# A nanobody against HspQ, one swap at a time

Let's begin with a tryptophan, the only one in our target, the heat shock protein HspQ from Alphaproteobacteria. It sits on a helix, in a site that also takes in strands bearing tyrosines and histidines, and loops bearing phenylalanines, prolines and charged residues.

Here is the target: MKTAKFSIGQVVRHRLFPFRGVIFDVDPQFANTDEWYEAIPAAVRPRKDQPFYHLLAENEDTEYIAYVSEQNLLEDESGTPMRHPQLGDLFDRTADGNYAPKSQARH

And here is our starting binder, a nanobody of 117 residues: QLQLVESGGGLVQAGGSMRLSCAASGSITNYIMGWHRQAPGKQRELVAAILNDPTDYDDSVKGRFTISRDNTKNTVYLQMNSLKVEDTAVYYCARYNPFTESYDPYWGQGTQVTVSS

Nothing here has been measured at the bench: the structures and the effects on binding are all a model's predictions. Numbering runs sequentially along each chain, without an antibody scheme. We will follow a ranked series of candidates, each carrying a swap, chosen by a script, in one of the binding loops (CDR1, CDR2 or CDR3) of the best design so far.

## 1. F99P

We start in CDR3, where proline replaces the binder's F99. The phenylalanine rests against the target's H14, F17 and F19, and its backbone hydrogen-bonds to the backbone of target Y67.

Introduced into the starting design, F99P produces a predicted loss in binding, so we keep phenylalanine. The model cannot place this candidate with confidence, which leaves us to infer the reason: proline has neither an aromatic ring nor a backbone NH, and it constrains the loop.

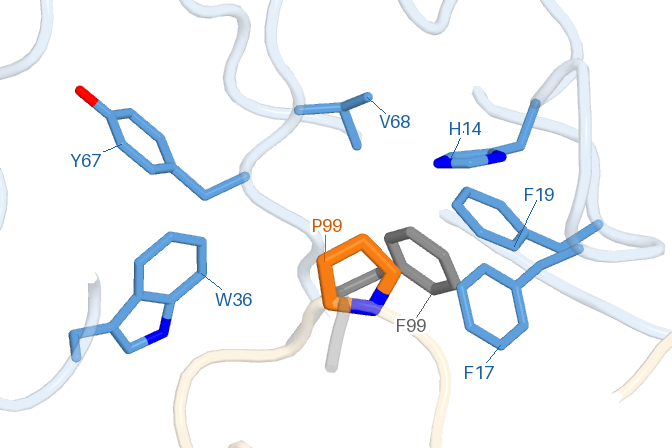
F99P, with the old side chain in gray, the new one in orange, and target residues including H14, F17, F19 and Y67 in blue. These views use one predicted model apiece and draw its polar contacts as dashes; the discussion ignores those that don't recur across predictions.

## 2. F99S

Now serine takes the same position, replacing the ring that meets the target's H14, F17 and F19.

Here F99S lowers predicted binding, and we set it aside. Again there is no trustworthy structure to inspect. Serine has an ordinary backbone, though, so we can suspect the side chain: a small polar group probably covers this aromatic patch poorly.

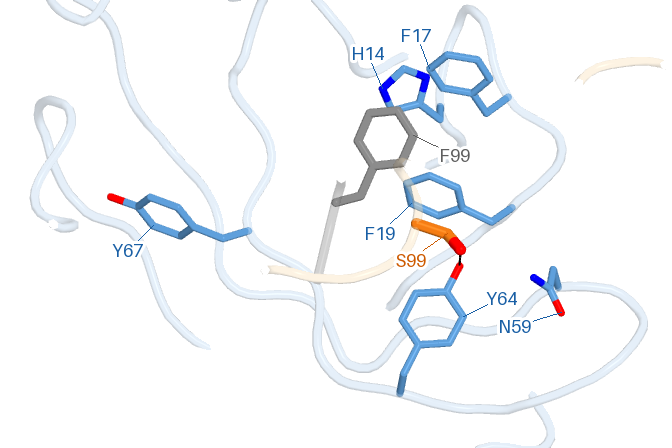
F99S, shown with target residues including H14, F17, F19 and Y67.

## 3. E101L

This candidate puts leucine at the binder's E101, in CDR3. The glutamate hydrogen-bonds to target H54 and lies against I65 and Y67, while its backbone bonds to the target's N32, W36 and I65.

If E101L is made, binding is expected to be poorer, so glutamate stays. The new contacts are too uncertain to describe. Leucine's side chain cannot hydrogen-bond to a histidine, which may be part of the cost.

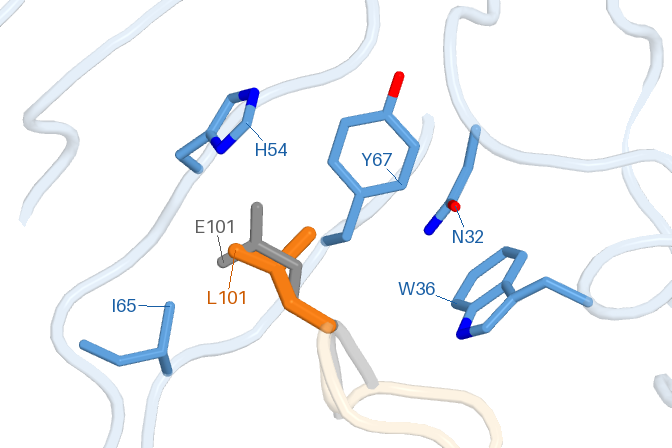
E101L among the target's N32, W36, H54, I65 and Y67.

## 4. F99Y

Back at the binder's F99, tyrosine adds a hydroxyl to the ring that touches target H14, F17 and F19.

The prediction for F99Y: binding deteriorates versus the best design so far, which is still our starting sequence. No reliable arrangement of the complex emerges. Perhaps the hydroxyl is hard to accommodate, since burying one without a partner generally costs energy.

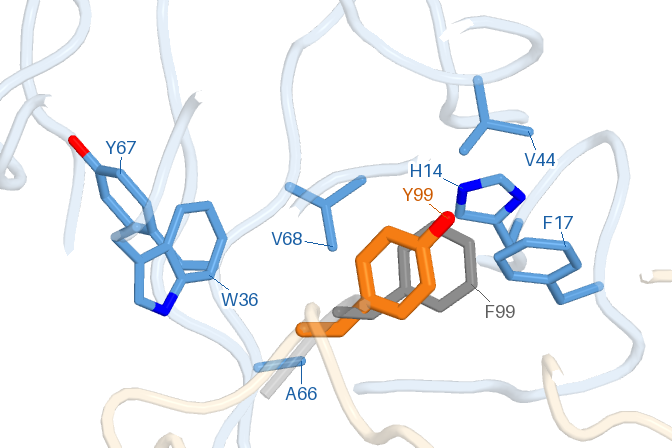
F99Y, shown with target residues including H14, F17, Y67 and V68.

## 5. Y96W

Next, tryptophan replaces the binder's Y96, a CDR3 residue that hydrogen-bonds to the backbone of A39 on the target's helix.

Per the model, Y96W probably boosts affinity, and we carry it forward. Tryptophan keeps the bond to A39. Elsewhere, binder Y103 settles against target W36, while binder L51 leaves target V44. The larger ring may help seat CDR3 along the helix while still offering a hydrogen-bond donor.

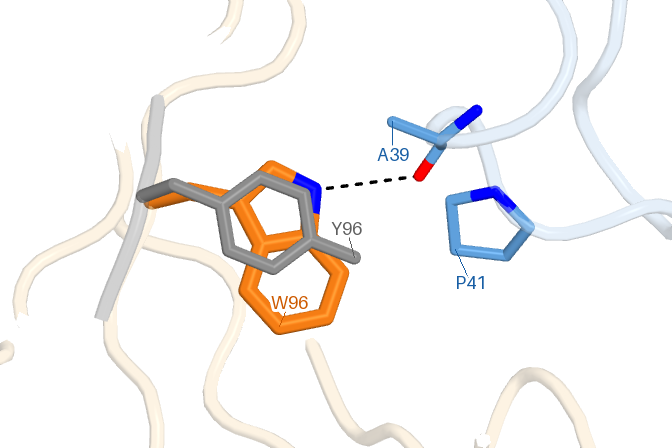
Y96W beside the target's A39 and P41.

## 6. N97P

One step along CDR3, the binder's N97 both hydrogen-bonds to target Y64 and leans on it. This candidate makes it proline.

In silico, the N97P variant's affinity declines relative to the best design so far, and asparagine remains. We have no dependable pose, but proline lacks the amide side chain and restricts the backbone, and either could matter.

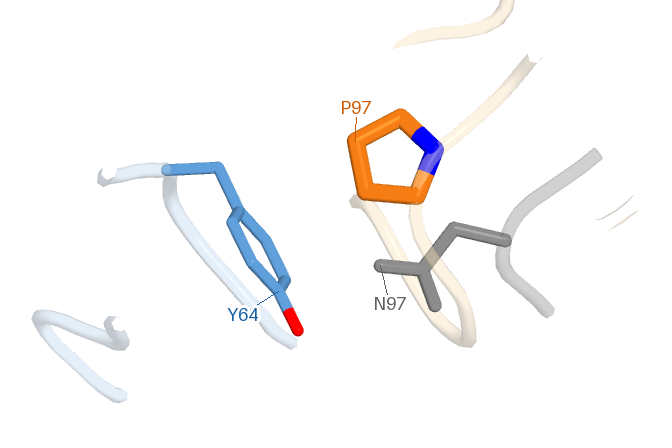
N97P beside the target's Y64.

## 7. T100S

The binder's T100, also in CDR3, touches target Y64 and makes a backbone hydrogen bond to target W36. Swapping it for serine removes a methyl group.

Introduced into the best design so far, T100S produces a predicted gain in binding, so it joins Y96W. The bond to W36 survives, and the packing against Y64 goes. The contacts alone don't explain the gain; possibly a smaller, unbranched residue lets the loop sit more comfortably.

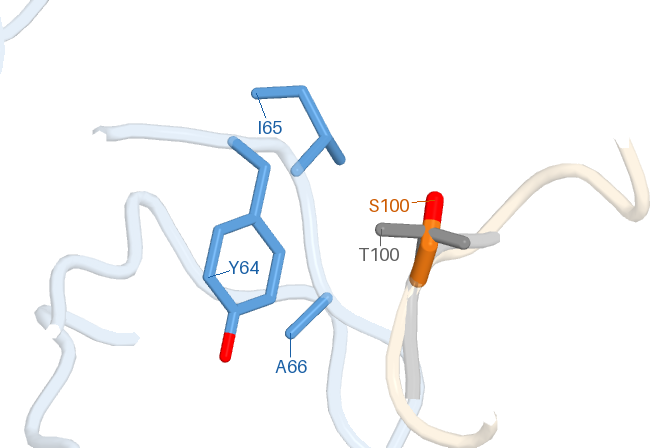
T100S near the target's Y64, I65 and A66.

## 8. P98F

The binder's P98 only grazes the target's W36 and I40. What happens with phenylalanine at this point in CDR3?

Here P98F lowers predicted binding sharply, and we keep proline. Yet the new residue reaches target F17 and F19, and its backbone hydrogen-bonds to target Y64, so the contacts don't account for the drop. Proline may be valuable for the shape it gives the loop, however little it touches.

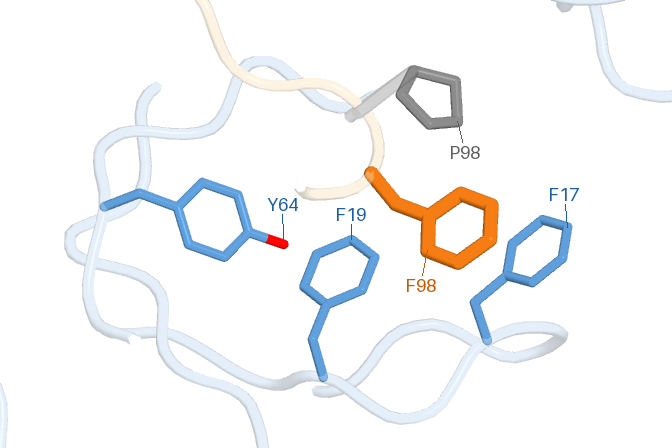
P98F with the target's F17, F19 and Y64.

## 9. S100Y

We return to binder position 100, where serine's backbone bonds to target W36, and try tyrosine.

If S100Y is made, binding is expected to be far poorer, so serine stays. Tyrosine keeps the backbone bond and restores contact with target Y64. Notice the order: serine ranks above threonine, and tyrosine far below serine. That suggests a position with little room, where reaching Y64 does not repay the extra bulk.

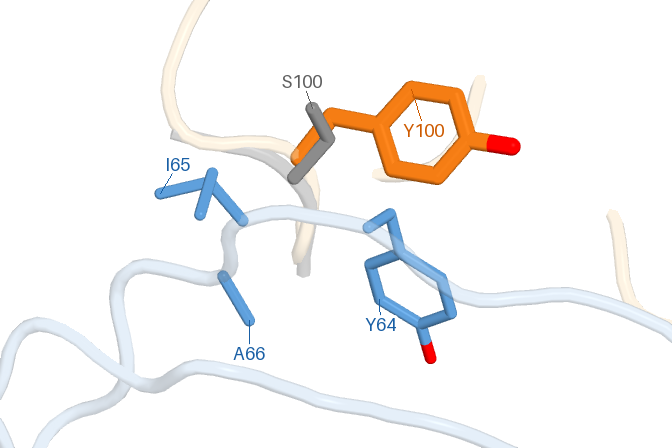
S100Y near the target's Y64, I65 and A66.

## 10. F99G

Glycine now replaces the binder's F99, which covers target H14, F17 and F19 and pairs with the backbone of target Y67.

The prediction for F99G: binding deteriorates versus the best design so far, and we drop the swap. The backbone pairing persists, but the aromatic packing is gone, and binder E101 loses its bond to target N32. The binder's Y31, R95 and N97 gain contacts with the target's N59, D61 and T62, respectively. Apparently these cannot make up for the ring.

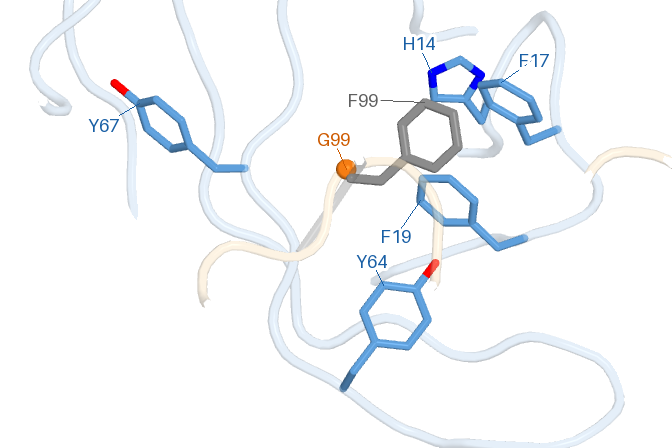
F99G with the target's H14, F17, F19, Y64 and Y67.

## 11. Y31K

Let's move to CDR1, where the binder's Y31 brushes the target's N59 and T62. It becomes lysine.

Per the model, Y31K probably lowers affinity a great deal, so tyrosine remains. Lysine makes only glancing contact with target D61, despite their opposite charges, and binder N97 stops packing against target Y64. These small changes hardly explain so large an effect, though the tyrosine may help support CDR3.

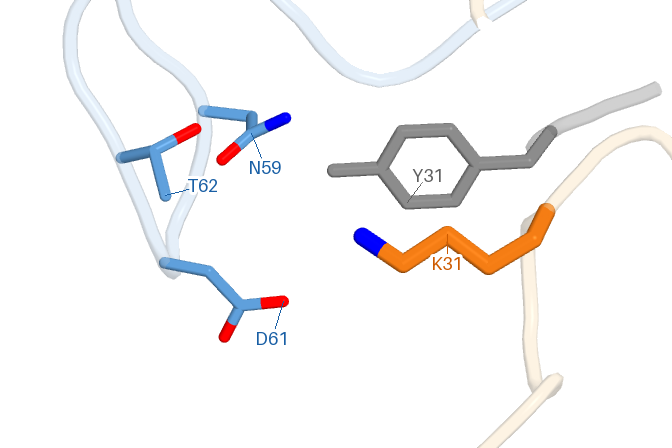
Y31K near the target's N59, D61 and T62.

## 12. L51N

In CDR2, the binder's L51 lies against target F17. This swap brings in asparagine, similar in size but polar.

In silico, the L51N variant's affinity declines, and we retain leucine. Asparagine still touches F17, and hydrogen bonds appear from binder N30 to target E60 and from binder N97 to target Y64. The likely trouble is that an amide suits a phenyl ring less well than a hydrocarbon does.

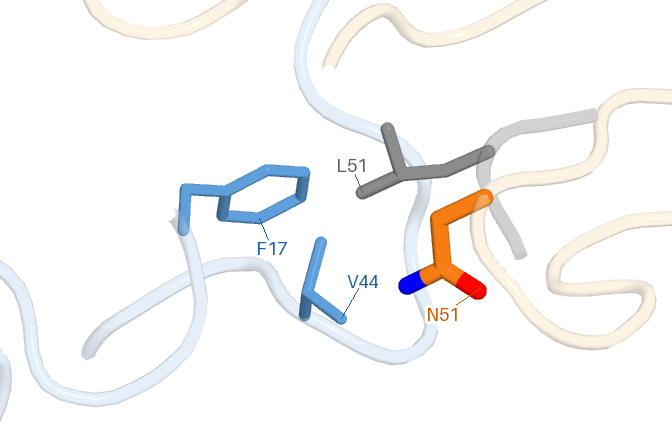
L51N with the target's F17 and V44.

## 13. D56L

Staying in CDR2, we take the binder's D56, which rests on target P41, and make it leucine.

Introduced into the best design so far, D56L produces a predicted loss in binding and goes no further. Leucine gives up the packing on P41 and merely skims target E38 and R45. With that arginine nearby, a negative charge plausibly fits better than a greasy side chain.

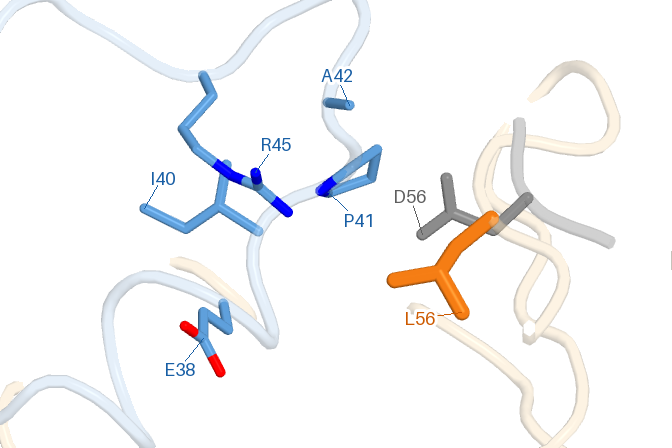
D56L among the target's E38, I40, P41, A42 and R45.

## 14. S102K

The binder's S102, in CDR3, has only a faint contact with target W36. This candidate puts lysine there.

Here S102K keeps predicted binding about steady, and the best design so far is unchanged. Lysine touches W36 just as lightly. The side chain probably points toward solvent, where extra length and charge matter little.

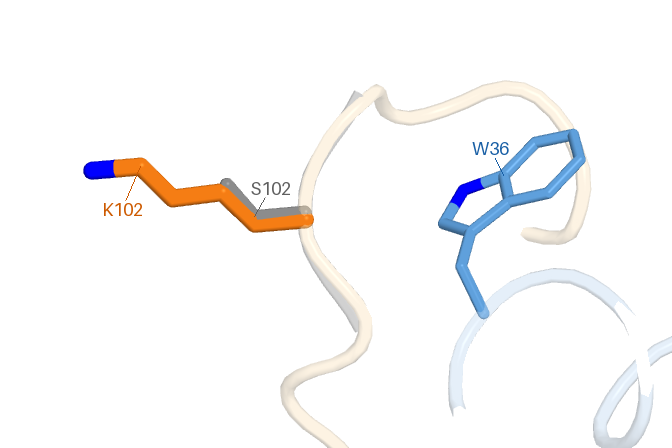
S102K beside the target's W36.

## 15. P54Y

Now tyrosine replaces the binder's P54, a CDR2 residue with no lasting contact with the target.

If P54Y is made, binding is expected to be far better, and we carry it forward with Y96W and T100S. The ring lies against target V44. Binder I32 gains contact with target I40, and binder W96 with target W36 and I40, although binder N30 leaves target P18. Covering the valine probably helps, and removing proline may also let CDR2 adjust.

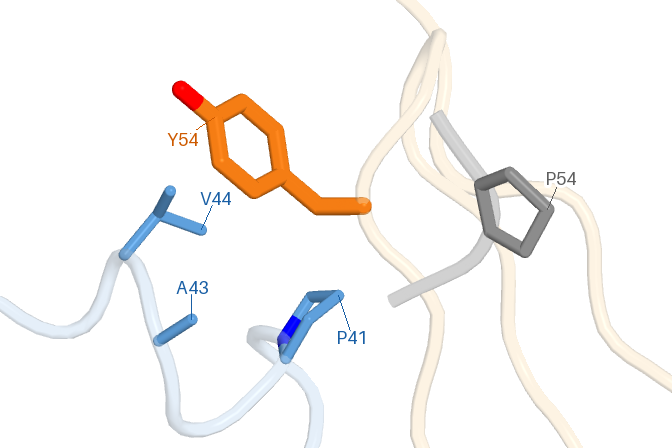
P54Y with the target's P41, A43 and V44.

## 16. D56N

In this background, the binder's D56 touches target P41, hydrogen-bonds to the backbone of target A42 and forms a salt bridge with target R45. Asparagine offers nearly the same shape, uncharged.

The prediction for D56N: binding deteriorates versus the best design so far, so aspartate stays. Asparagine retains only the P41 contact. Binder Y54 also reaches that proline, while binder L51 loses target F17. Taken with the leucine result, this points to the carboxylate as the useful feature.

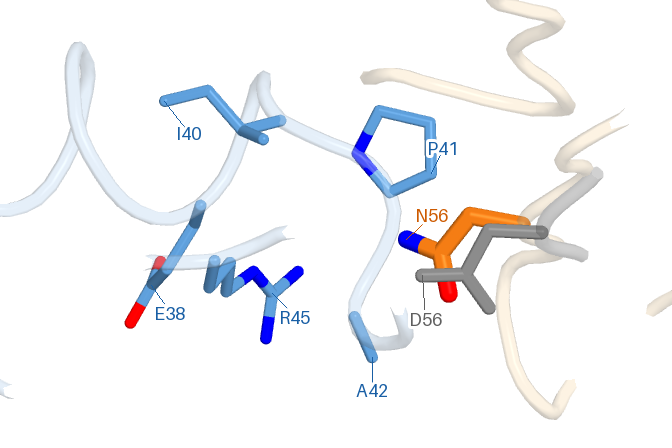
D56N among the target's E38, I40, P41, A42 and R45.

## 17. F99Y

Tyrosine comes up again at binder position 99, now alongside Y54, W96 and S100. The phenylalanine still meets the target's H14, F17 and F19 and the backbone of Y67.

Per the model, F99Y probably lowers affinity, and we leave it behind. This time we can inspect the complex: tyrosine preserves those contacts and adds target V68. The contacts don't explain the loss, but a cost for burying the hydroxyl would fit both tyrosine candidates.

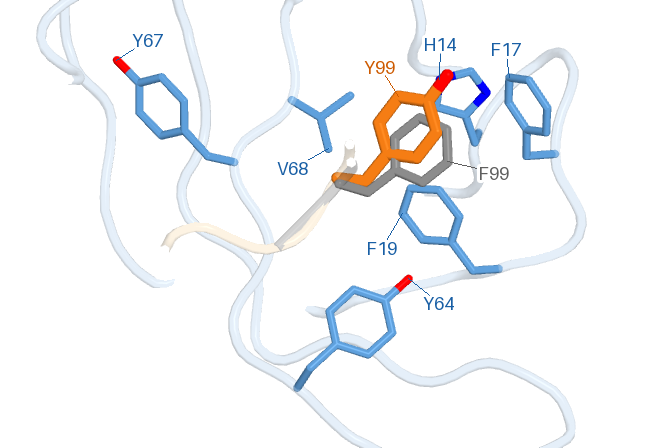
F99Y with the target's H14, F17, F19, Y64, Y67 and V68.

## 18. I32Q

Back in CDR1, the binder's I32 sits against the target's I40 and P41. We swap it for glutamine.

In silico, the I32Q variant's affinity declines, so the swap is not kept. Glutamine holds on to P41 and hydrogen-bonds to the backbone of target A39, but loses I40. Binder W96 slips off target W36 and I40, while binder N30 regains target P18. The new bond may not repay the cost of drawing an amide out of water into nonpolar surroundings.

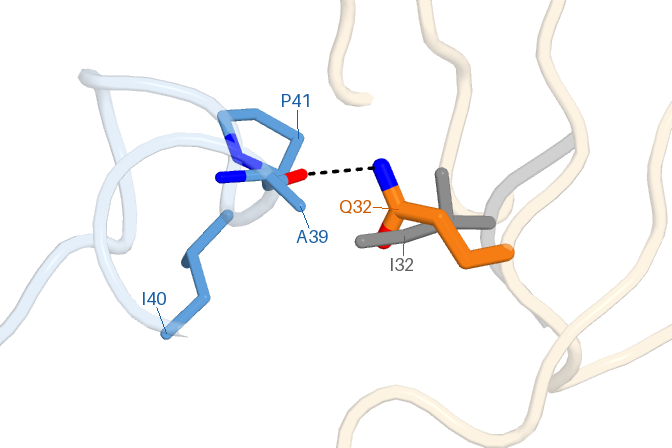
I32Q beside the target's A39, I40 and P41.

## 19. I32V

The same binder isoleucine, against target I40 and P41, now becomes valine, one carbon smaller.

Introduced into the best design so far, I32V produces a predicted gain in binding, and we keep it. Valine only brushes target A39 and P41. Binder Y31 gains a hydrogen bond to target D61, and binder N30 and D56 meet target P18 and A42, respectively. Meanwhile, binder W96 loses target W36 and I40, and binder E101 loses target Y67.

Glutamine costs W96 the same contacts, so that loss cannot be what separates the two. A smaller residue that stays nonpolar may let the neighboring loops settle better.

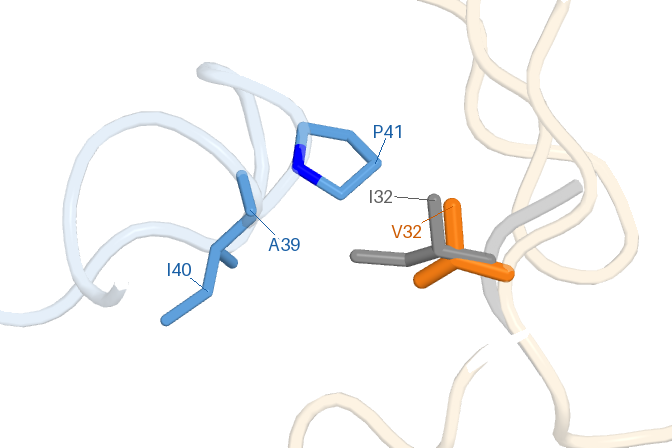
I32V beside the target's A39, I40 and P41.

## What HspQ wants from a binder

Our best design overall combines I32V, P54Y, Y96W and T100S. Its predicted binding is far better than the start's, and its interface is modelled with confidence.

Here is its sequence: QLQLVESGGGLVQAGGSMRLSCAASGSITNYVMGWHRQAPGKQRELVAAILNDYTDYDDSVKGRFTISRDNTKNTVYLQMNSLKVEDTAVYYCARWNPFSESYDPYWGQGTQVTVSS

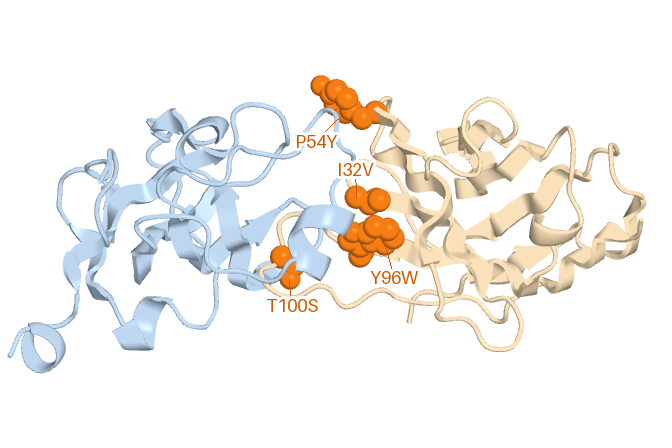
The whole final complex, with the target in pale blue, the binder in pale orange and the side chains that differ from the start as orange spheres.

So what should you take away? In CDR3, the predictions favor phenylalanine at 99, against the target's H14, F17 and F19, with backbone hydrogen bonds tying binder positions 99 to 101 to the target's Y67, W36, I65 and N32. Around it, they favor tryptophan at 96 by the target's helix, asparagine at 97 against target Y64, proline at 98, a small serine at 100 and glutamate at 101. Position 102 tolerates lysine.

Facing the target's loop from I40 to R45, they favor a small nonpolar residue at binder position 32, tyrosine at 54 and a negative charge at 56. They also prefer leucine at 51, against target F17, and tyrosine at 31, near target D61.

They argue against proline at 97 or 99, shrinking F99 or adding a hydroxyl to it, large rings at 98 or 100, amides at 32 or 51, lysine at 31, and giving up the acids at 56 or 101. And since several candidates gain contacts yet rank lower, ask of each new contact whether its size and chemistry suit the place.